# Mutating a minibinder against a Zunongwangia DUF4174 protein

The target is a DUF4174 domain-containing protein from Zunongwangia, and the sequence here may be just one domain of it.

Target sequence: MKFLAITILSIMALGNMNAQDNDSYLWENRLVLMLTNSIENSDFKEQLGEFRNKEEELEDRKIVVYQVTPKKYATGISDTPDWNKGDNFYEKFKKSNTPFEIILIGLDGGTKMRKKEFIPADEIFEKIDSMPLRRAELNALKKS

The site combines a loop carrying Trp27 and Glu28, a helix carrying Pro132 and Leu133, and the hydrophobic N-terminal helix. The binder is a helical protein of 63 residues.

Starting sequence: SSISFEEMLRMLRENPELAKQFERALKNFPGRIRKLRGDPKGLEEFAVMIFEAMLEELEEAKQ

Folding the sequences together gives this model.
């Protein structure tokens, strides 16, 4: 029993090198969804600028940023992203009628923060750094 | 940790959905698992630590 379980765990770790695709972000990435009724919204623009030059901090925490309007979405923090149609993220995740809403979704797929206005990036990072798997990751690095 | 390795395995056997989530959570640590291949007790302790962290995050989502 124990030897089989250890063998399975080792095989699972090797499978991570074949990142072929999966449709699920659960336990792989955290998501930051910037939900805006217009790309000209001031909170949206300010939030996008707040992430500028924070790519390393975002990547270190495995954060994927989504830019989301009622009709289209994109990933990343570019001012001119490649927009995609067809996913209804706005209706799925927006809970208020406010022009802007920003959401942090954790590794477990649960909503960890939800705000109707601009958030400093450091508040998002501090929230993530308090989470159990992030703490486990940081503790593992210290013991190495 | 407060959960033993044997108790963890029992919980995973009894709940296949939890086992799938645990497998995915472990994929966040491939370098650490590779370093521990020669240390079975260290690997068990690491697995339990990740399992407990996963359960704690799931519990936070209920608040």
């Amino acid at each position: 029993m124990k030897f089989l379980a250890i063998t399975i765990l080792s095989i699972m770790a090797l499978g991570n090198m074949n990142a072929q695709d999966n449709d699920s972000y659960l336990w792989e990435n955290r998501l930051v969804l910037m939900l805006t009724n217009s790309i000209e919204n001031s909170d949206f623009k300010e939030q996008l600028g707040e992430f500028r030059n924070k790519e390393e901090e975002l990547e270190d925490r495995k954060i994927v940023v989504y830019q989301v309007t009622p009709k289209k979405y994109a990933t990343g923090i570019s001012d001119t992203p490649d927009w995609n149609k067809g996913d209804n993220f706005y209706e799925k995740f927006k809970k208020s009628n406010t022009p802007f809403e920003i959401i942090l979704i954790g590794l477990d797929g649960g909503t960890k923060m939800r705000k109707k206005e601009f958030i400093p990036a450091d508040e998002i990072f501090e929230k993530i750094d308090s989470m159990p798997l992030r703490r486990a990751e940081l503790n593992a690095l210290k013991k190495s | 940790s407060s959960i033993s390795f044997e108790e963890m395995l029992r919980m995973l056997r009894e709940n296949p959905e939890l086992a799938k989530q645990f497998e995915r959570a472990l994929k966040n640590f491939p370098g650490r698992i590779r370093k521990l291949r020669g240390d079975p007790k260290g690997l068990e302790e690491f697995a339990v630590m990740i399992f407990e962290a996963m359960l704690e995050e799931l519990e936070e989502a209920k608040q």

Initially, binder Gln21, Arg24, Ala25, Met54 and Leu58 surround target Trp27, while binder Phe29, Ile50, Ala53 and Glu57 lie against target Leu133.

All structures and outcomes here are computed predictions, not laboratory measurements. Each trial mutates the parent sequence, meaning the best design so far, and is compared with it.

## Trial 1: I50L

I50L, in binder helix 3, is expected to reduce affinity, so the parent sequence stays. Ile50 rests against target Leu133, whereas the leucine variant has no reliably predicted placement. The two side chains are equally large and similarly hydrophobic, which suggests that shape matters here.

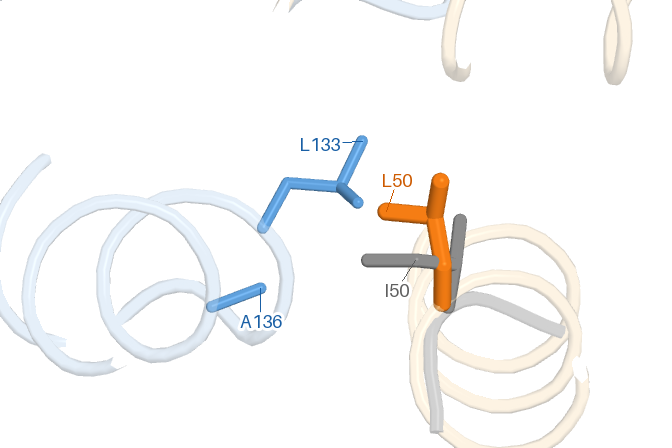
I50L near target Leu133 and Ala136, with the old side chain in gray, the new one in orange and target residues in blue. The close-ups each come from a single predicted structure, whose polar contacts are dashed; some don't hold up in repeat predictions, and the text doesn't count them.

## Trial 2: E56Q and E57P

With E56Q and E57P together in helix 3, predicted affinity is far lower, and both are discarded. Both parent glutamates touch target Pro132. Glu57 also contacts target Leu133 and hydrogen-bonds to its backbone and to target Lys112. The variant cannot be placed with confidence. Proline lacks the amide hydrogen a helix needs, making it the likelier culprit, but the trial does not separate the mutations.

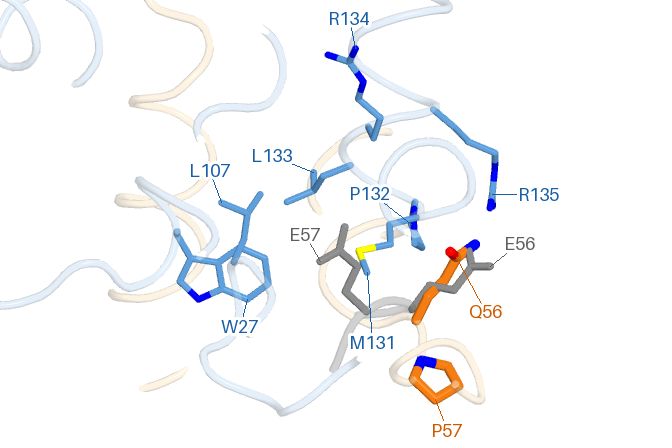
E56Q and E57P laid onto the parent's pose, near target Trp27, Pro132, Leu133 and Arg135.

## Trial 3: M54I

M54I, also in helix 3, comes out behind in the prediction and is dropped. Met54 lies against target Trp27, but with isoleucine the binding mode becomes uncertain. A shorter side chain that branches near the backbone may cover the indole ring less well.

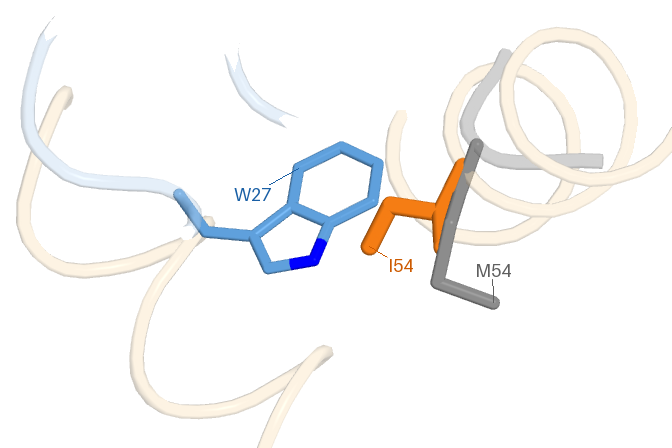
M54I beside target Trp27.

## Trial 4: L9F and I50L

When L9F in helix 1 accompanies I50L, the modelled interaction gets weaker, and neither is kept. Binder Leu9 has no steady target contact, while Phe9 reaches target Thr7 and Ile11, and binder Met49 gains target Ala136. However, Leu50 only grazes target Leu133 and Ala136, and binder Phe29 and Ala53 lose Leu133. I50L also falls behind alone, so the new contacts apparently fail to make up for it.

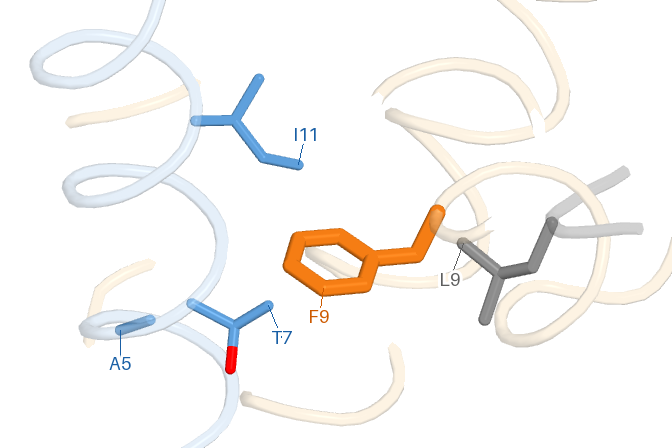
L9F near target Ala5, Thr7 and Ile11.

## Trial 5: R32E

R32E, in helix 2, leaves predicted affinity about the same and is not adopted. Arg32 has no lasting partner on the target, whereas Glu32 sits against target Ala140. Binder Glu23 and Ile33 also pick up target Ile11 and Met12, respectively. Extra contacts do not automatically improve a design.

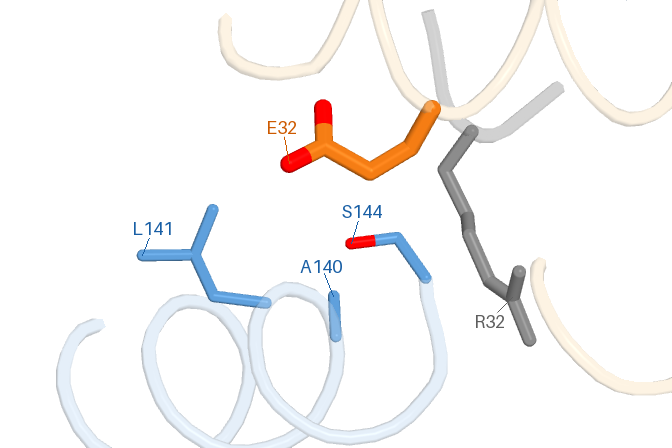
R32E near target Ala140, Leu141 and Ser144.

## Trial 6: I50Q

I50Q is expected to reduce affinity sharply, so isoleucine stays. A polar amide replaces the hydrocarbon that meets target Leu133, and no dependable pose emerges. Together with I50L, this suggests that the position favors both hydrophobicity and isoleucine's shape.

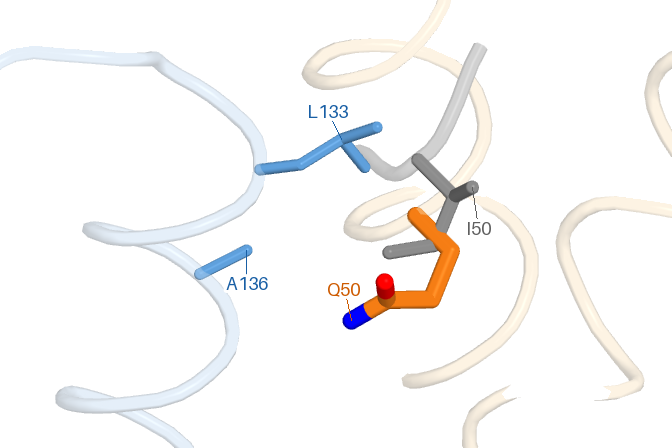
I50Q near target Leu133 and Ala136.

## Trial 7: E56L

E56L comes out level in the prediction, leaving the parent sequence unchanged. Leucine touches target Pro132 just as glutamate does, so this contact probably needs only the side chain's carbons. Binder Glu57 no longer sits close to the like-charged target Asp108, but that brings no clear benefit.

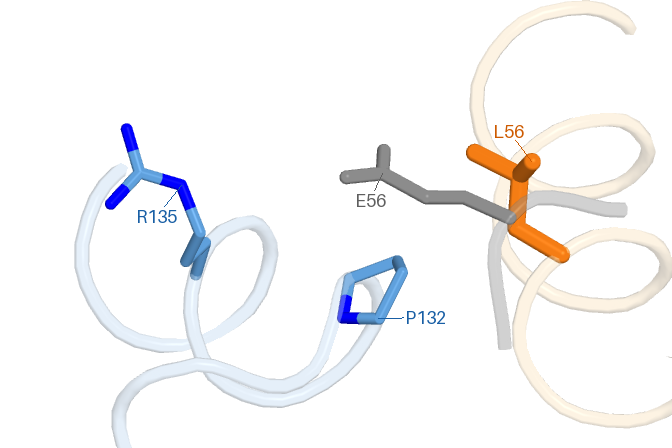
E56L near target Pro132 and Arg135.

## Trial 8: R24D

With R24D in helix 2, predicted affinity is lower, and arginine is retained. Arg24 hydrogen-bonds to the backbone of target Ser24 and Leu26, lies against Trp27 and forms a salt bridge with Glu28. The aspartate variant has no convincing placement. Short and negatively charged, aspartate cannot donate those hydrogen bonds and may repel Glu28.

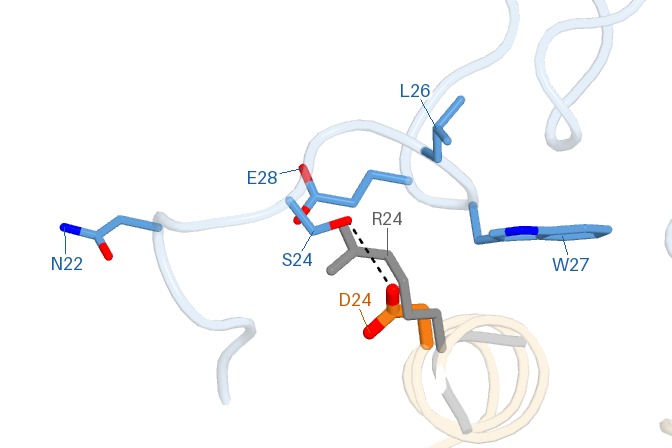
R24D near target Ser24, Leu26, Trp27 and Glu28.

## Trial 9: R24Y

R24Y comes out far behind in the prediction and is also dropped. Tyrosine could in principle pack against target Trp27, but it cannot replace arginine's salt bridge or its spread of backbone hydrogen bonds, and the pose is again uncertain. Both substitutions suggest that this loop prefers a long, positively charged hydrogen-bond donor.

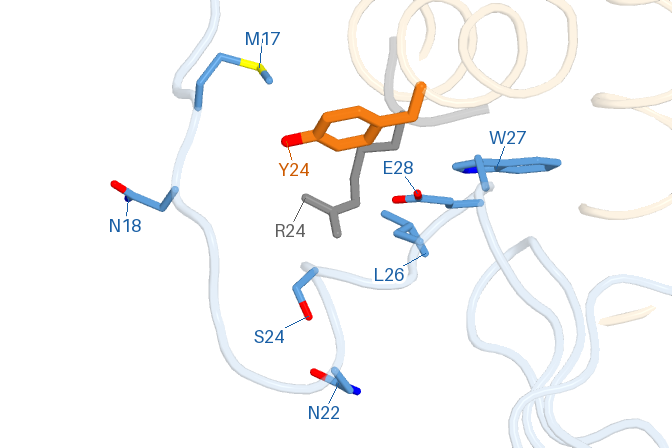
R24Y near target Asn22, Ser24, Leu26, Trp27 and Glu28.

## Trial 10: M54F

With M54F the modelled interaction gets stronger, and this variant becomes the parent sequence. Phe54 meets target Trp27, as methionine does, but its broad ring may cover the indole better than methionine or isoleucine. Binder Glu57 loses both its unfavorable closeness to target Asp108 and its hydrogen bond to Lys112. Binder Ile50 also loses target Leu133, so that particular contact is dispensable in this design.

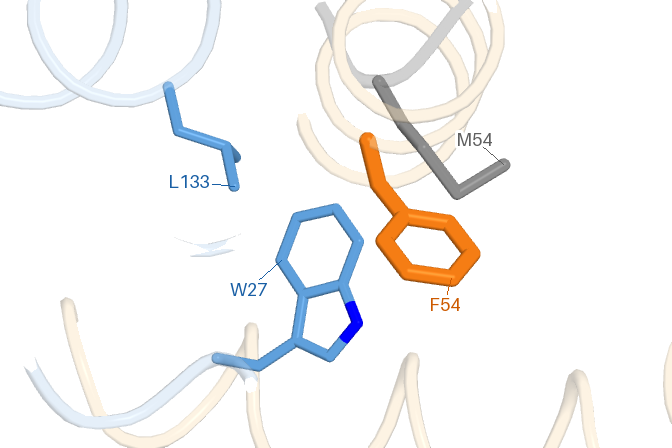
M54F near target Trp27 and Leu133.

## Trial 11: L12I

L12I, in helix 1, makes little difference to predicted affinity and is left out. Ile12 reaches target Ile11, where Leu12 has no consistent contact, but binder Ala25 loses target Trp27. The gain and loss may cancel.

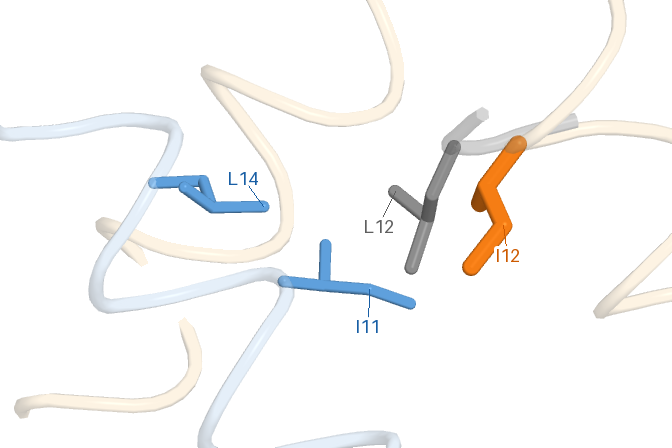
L12I near target Ile11 and Leu14.

## Trial 12: R32Q

R32Q is expected to enhance affinity and joins M54F in the parent sequence. Unlike arginine, Gln32 settles against target Ala140. Binder Arg24 regains a hydrogen bond to the backbone of target Ser24, and binder Glu56 forms a salt bridge with target Arg135.

Glutamate also reaches Ala140 without a predicted gain, so that contact alone is an incomplete explanation. A neutral amide may suit this nonpolar spot better, although R32E was tried on an earlier parent.

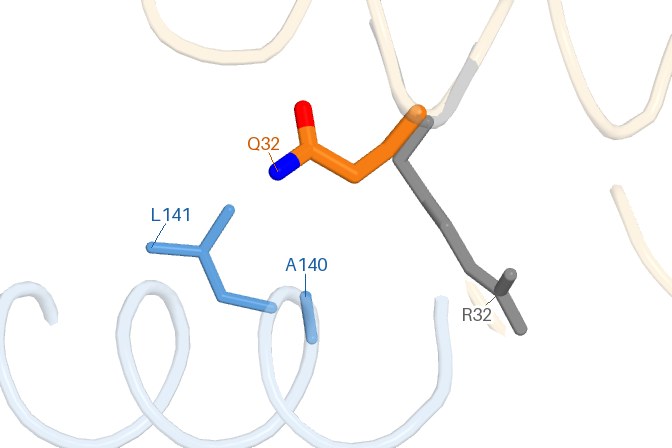
R32Q near target Ala140 and Leu141.

## Trial 13: G42A

G42A, in helix 3, leaves the modelled interaction essentially unchanged, so glycine stays. Neither residue has a steady target contact, and alanine's greater helix propensity brings no evident advantage. Binder Phe5 loses target Ile8, and binder Arg24 loses a salt bridge with target Asp21, at little apparent cost.

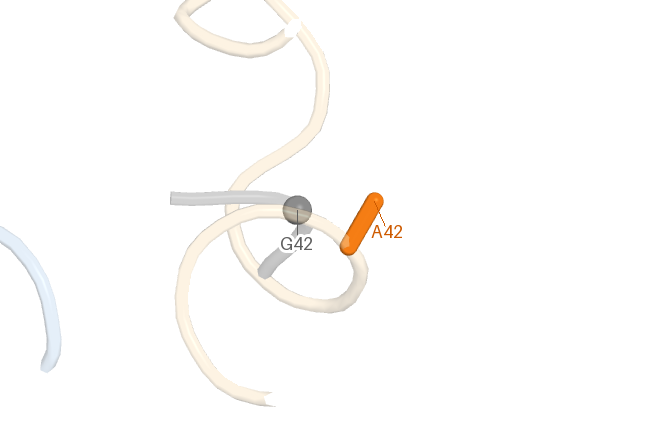
G42A, with no target residue close enough to be drawn.

## Trial 14: A47L

A47L, in helix 3, comes out ahead in the prediction and is carried forward. Ala47 only brushes target Ile8, and Leu47 has no steady target contact at all. Binder Phe46 gains target Ala140, while binder Phe5 loses Ile8. The effect is probably indirect, with leucine perhaps adjusting the binder's own packing and how it presents Phe46.

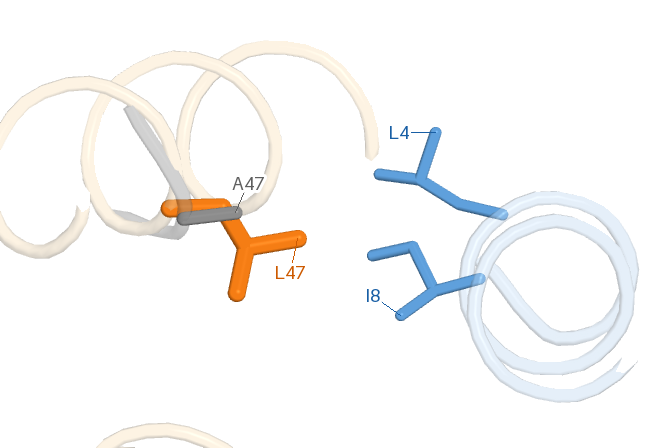
A47L near target Leu4 and Ile8.

## Trial 15: K20R

With K20R in helix 2, predicted affinity is about the same, and the parent keeps lysine. Arg20 forms a salt bridge with target Asp23, whereas Lys20 has no regular partner. Surface salt bridges often add little, because both charges already interact well with water.

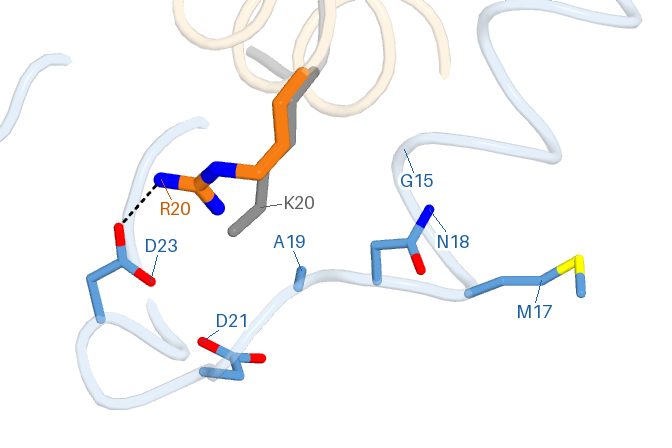
K20R near target Asn18, Asp21 and Asp23.

## Trial 16: L58Y

L58Y, in helix 3, ties with the parent sequence in the prediction and is not kept. Leucine and tyrosine both lie against target Trp27, while binder Glu56 loses its salt bridge with target Arg135. An aromatic ring seems tolerated here, without the advantage seen at position 54.

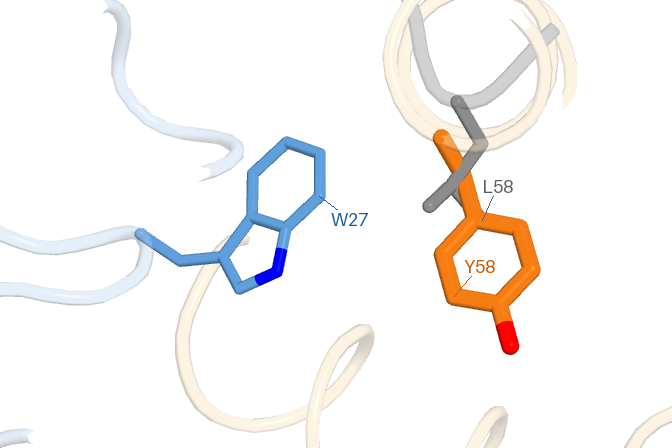
L58Y beside target Trp27.

## Trial 17: F5Y and P30E

With F5Y in helix 1 and P30E in helix 2, predicted affinity is higher, and both enter the parent sequence. Phe5 only skims target Leu4, and none of Pro30, Tyr5 and Glu30 contacts the target steadily.

The binder shifts its pose. Binder Lys27 now lies against target Glu28, and binder Asn28 trades hydrogen bonds to the Trp27 backbone and to Lys62 for one to the Glu28 backbone. Removing proline may let helix 2 adjust, but neither mutation is tested alone, so neither can take the credit.

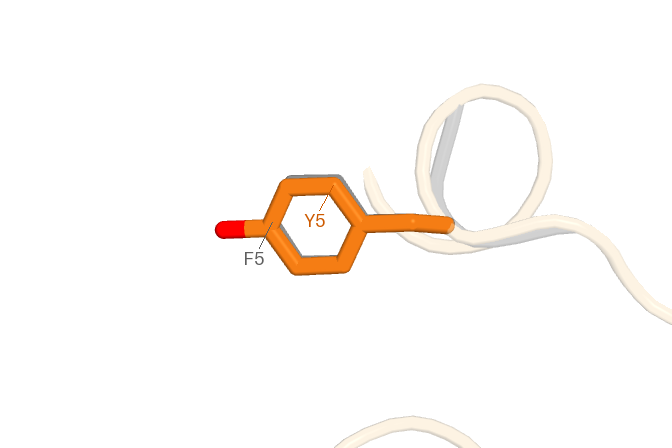
F5Y with the old binder laid onto the new pose and no target residue close enough to be drawn.

## Trial 18: F54R

With F54R the modelled interaction gets much weaker, so phenylalanine stays. Phe54 covers target Trp27, whereas the arginine variant cannot be reliably placed. Arginine can stack on tryptophan, but here the cost of burying a charge among hydrophobic side chains probably dominates.

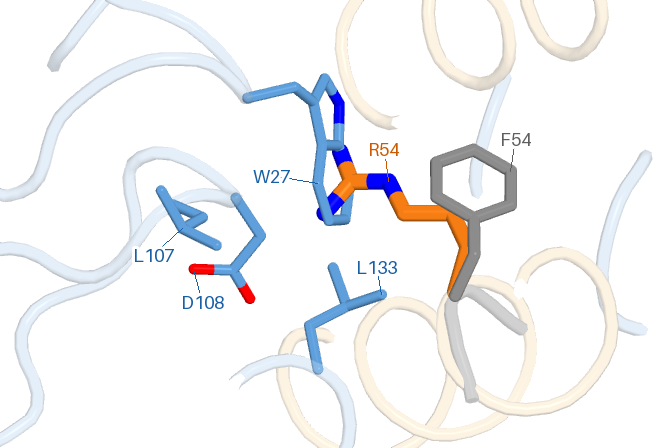
F54R laid onto the parent's pose, near target Trp27, Leu107, Asp108 and Leu133.

## The final design

The best design comes from trial 17 and carries F5Y, P30E, R32Q, A47L and M54F. Its predicted affinity is far higher than that of the starting design, and its interface is modelled with confidence.

Final sequence: SSISYEEMLRMLRENPELAKQFERALKNFEGQIRKLRGDPKGLEEFLVMIFEAFLEELEEAKQ

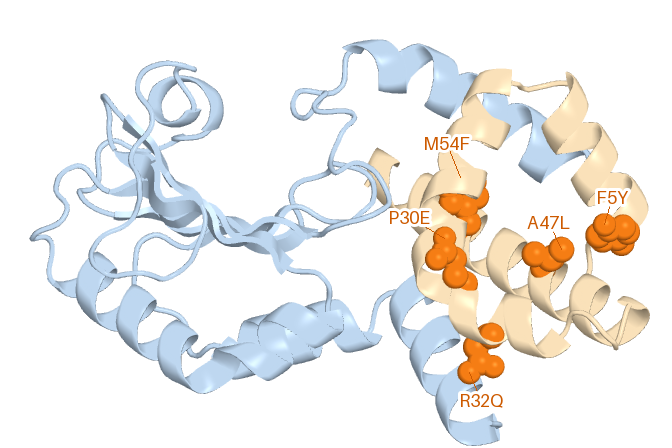
The whole final complex, with the target in pale blue, the binder in pale orange and side chains that differ from the start as orange spheres.

## What this target wants from a binder

The predictions favor enclosing target Trp27 with binder Gln21, Ala25, Phe54, Glu57 and Leu58. Phenylalanine does best among the residues tried at 54, while position 58 accepts leucine or tyrosine. The surrounding acidic loop favors arginine at binder position 24, which hydrogen-bonds to its backbone and, along with binder Lys27, pairs with target Glu28.

Along the target helix from Pro132 to Ala140, the predictions favor mostly nonpolar contact. Binder Phe29, Ala53 and Glu57 cover Leu133, with Glu57 also hydrogen-bonding to its backbone. Position 56 can meet Pro132 with glutamate or leucine, and Phe46 and a neutral Gln32 rest on Ala140. Without steady contacts of their own, Leu47 and the Tyr5 and Glu30 pair are also favored.

The predictions argue against aspartate or tyrosine at binder position 24, leucine or glutamine at 50, isoleucine or arginine at 54, and E56Q combined with E57P. Extra contacts at the edge of the site, such as those from Ile12 or Arg20, bring no clear predicted gain.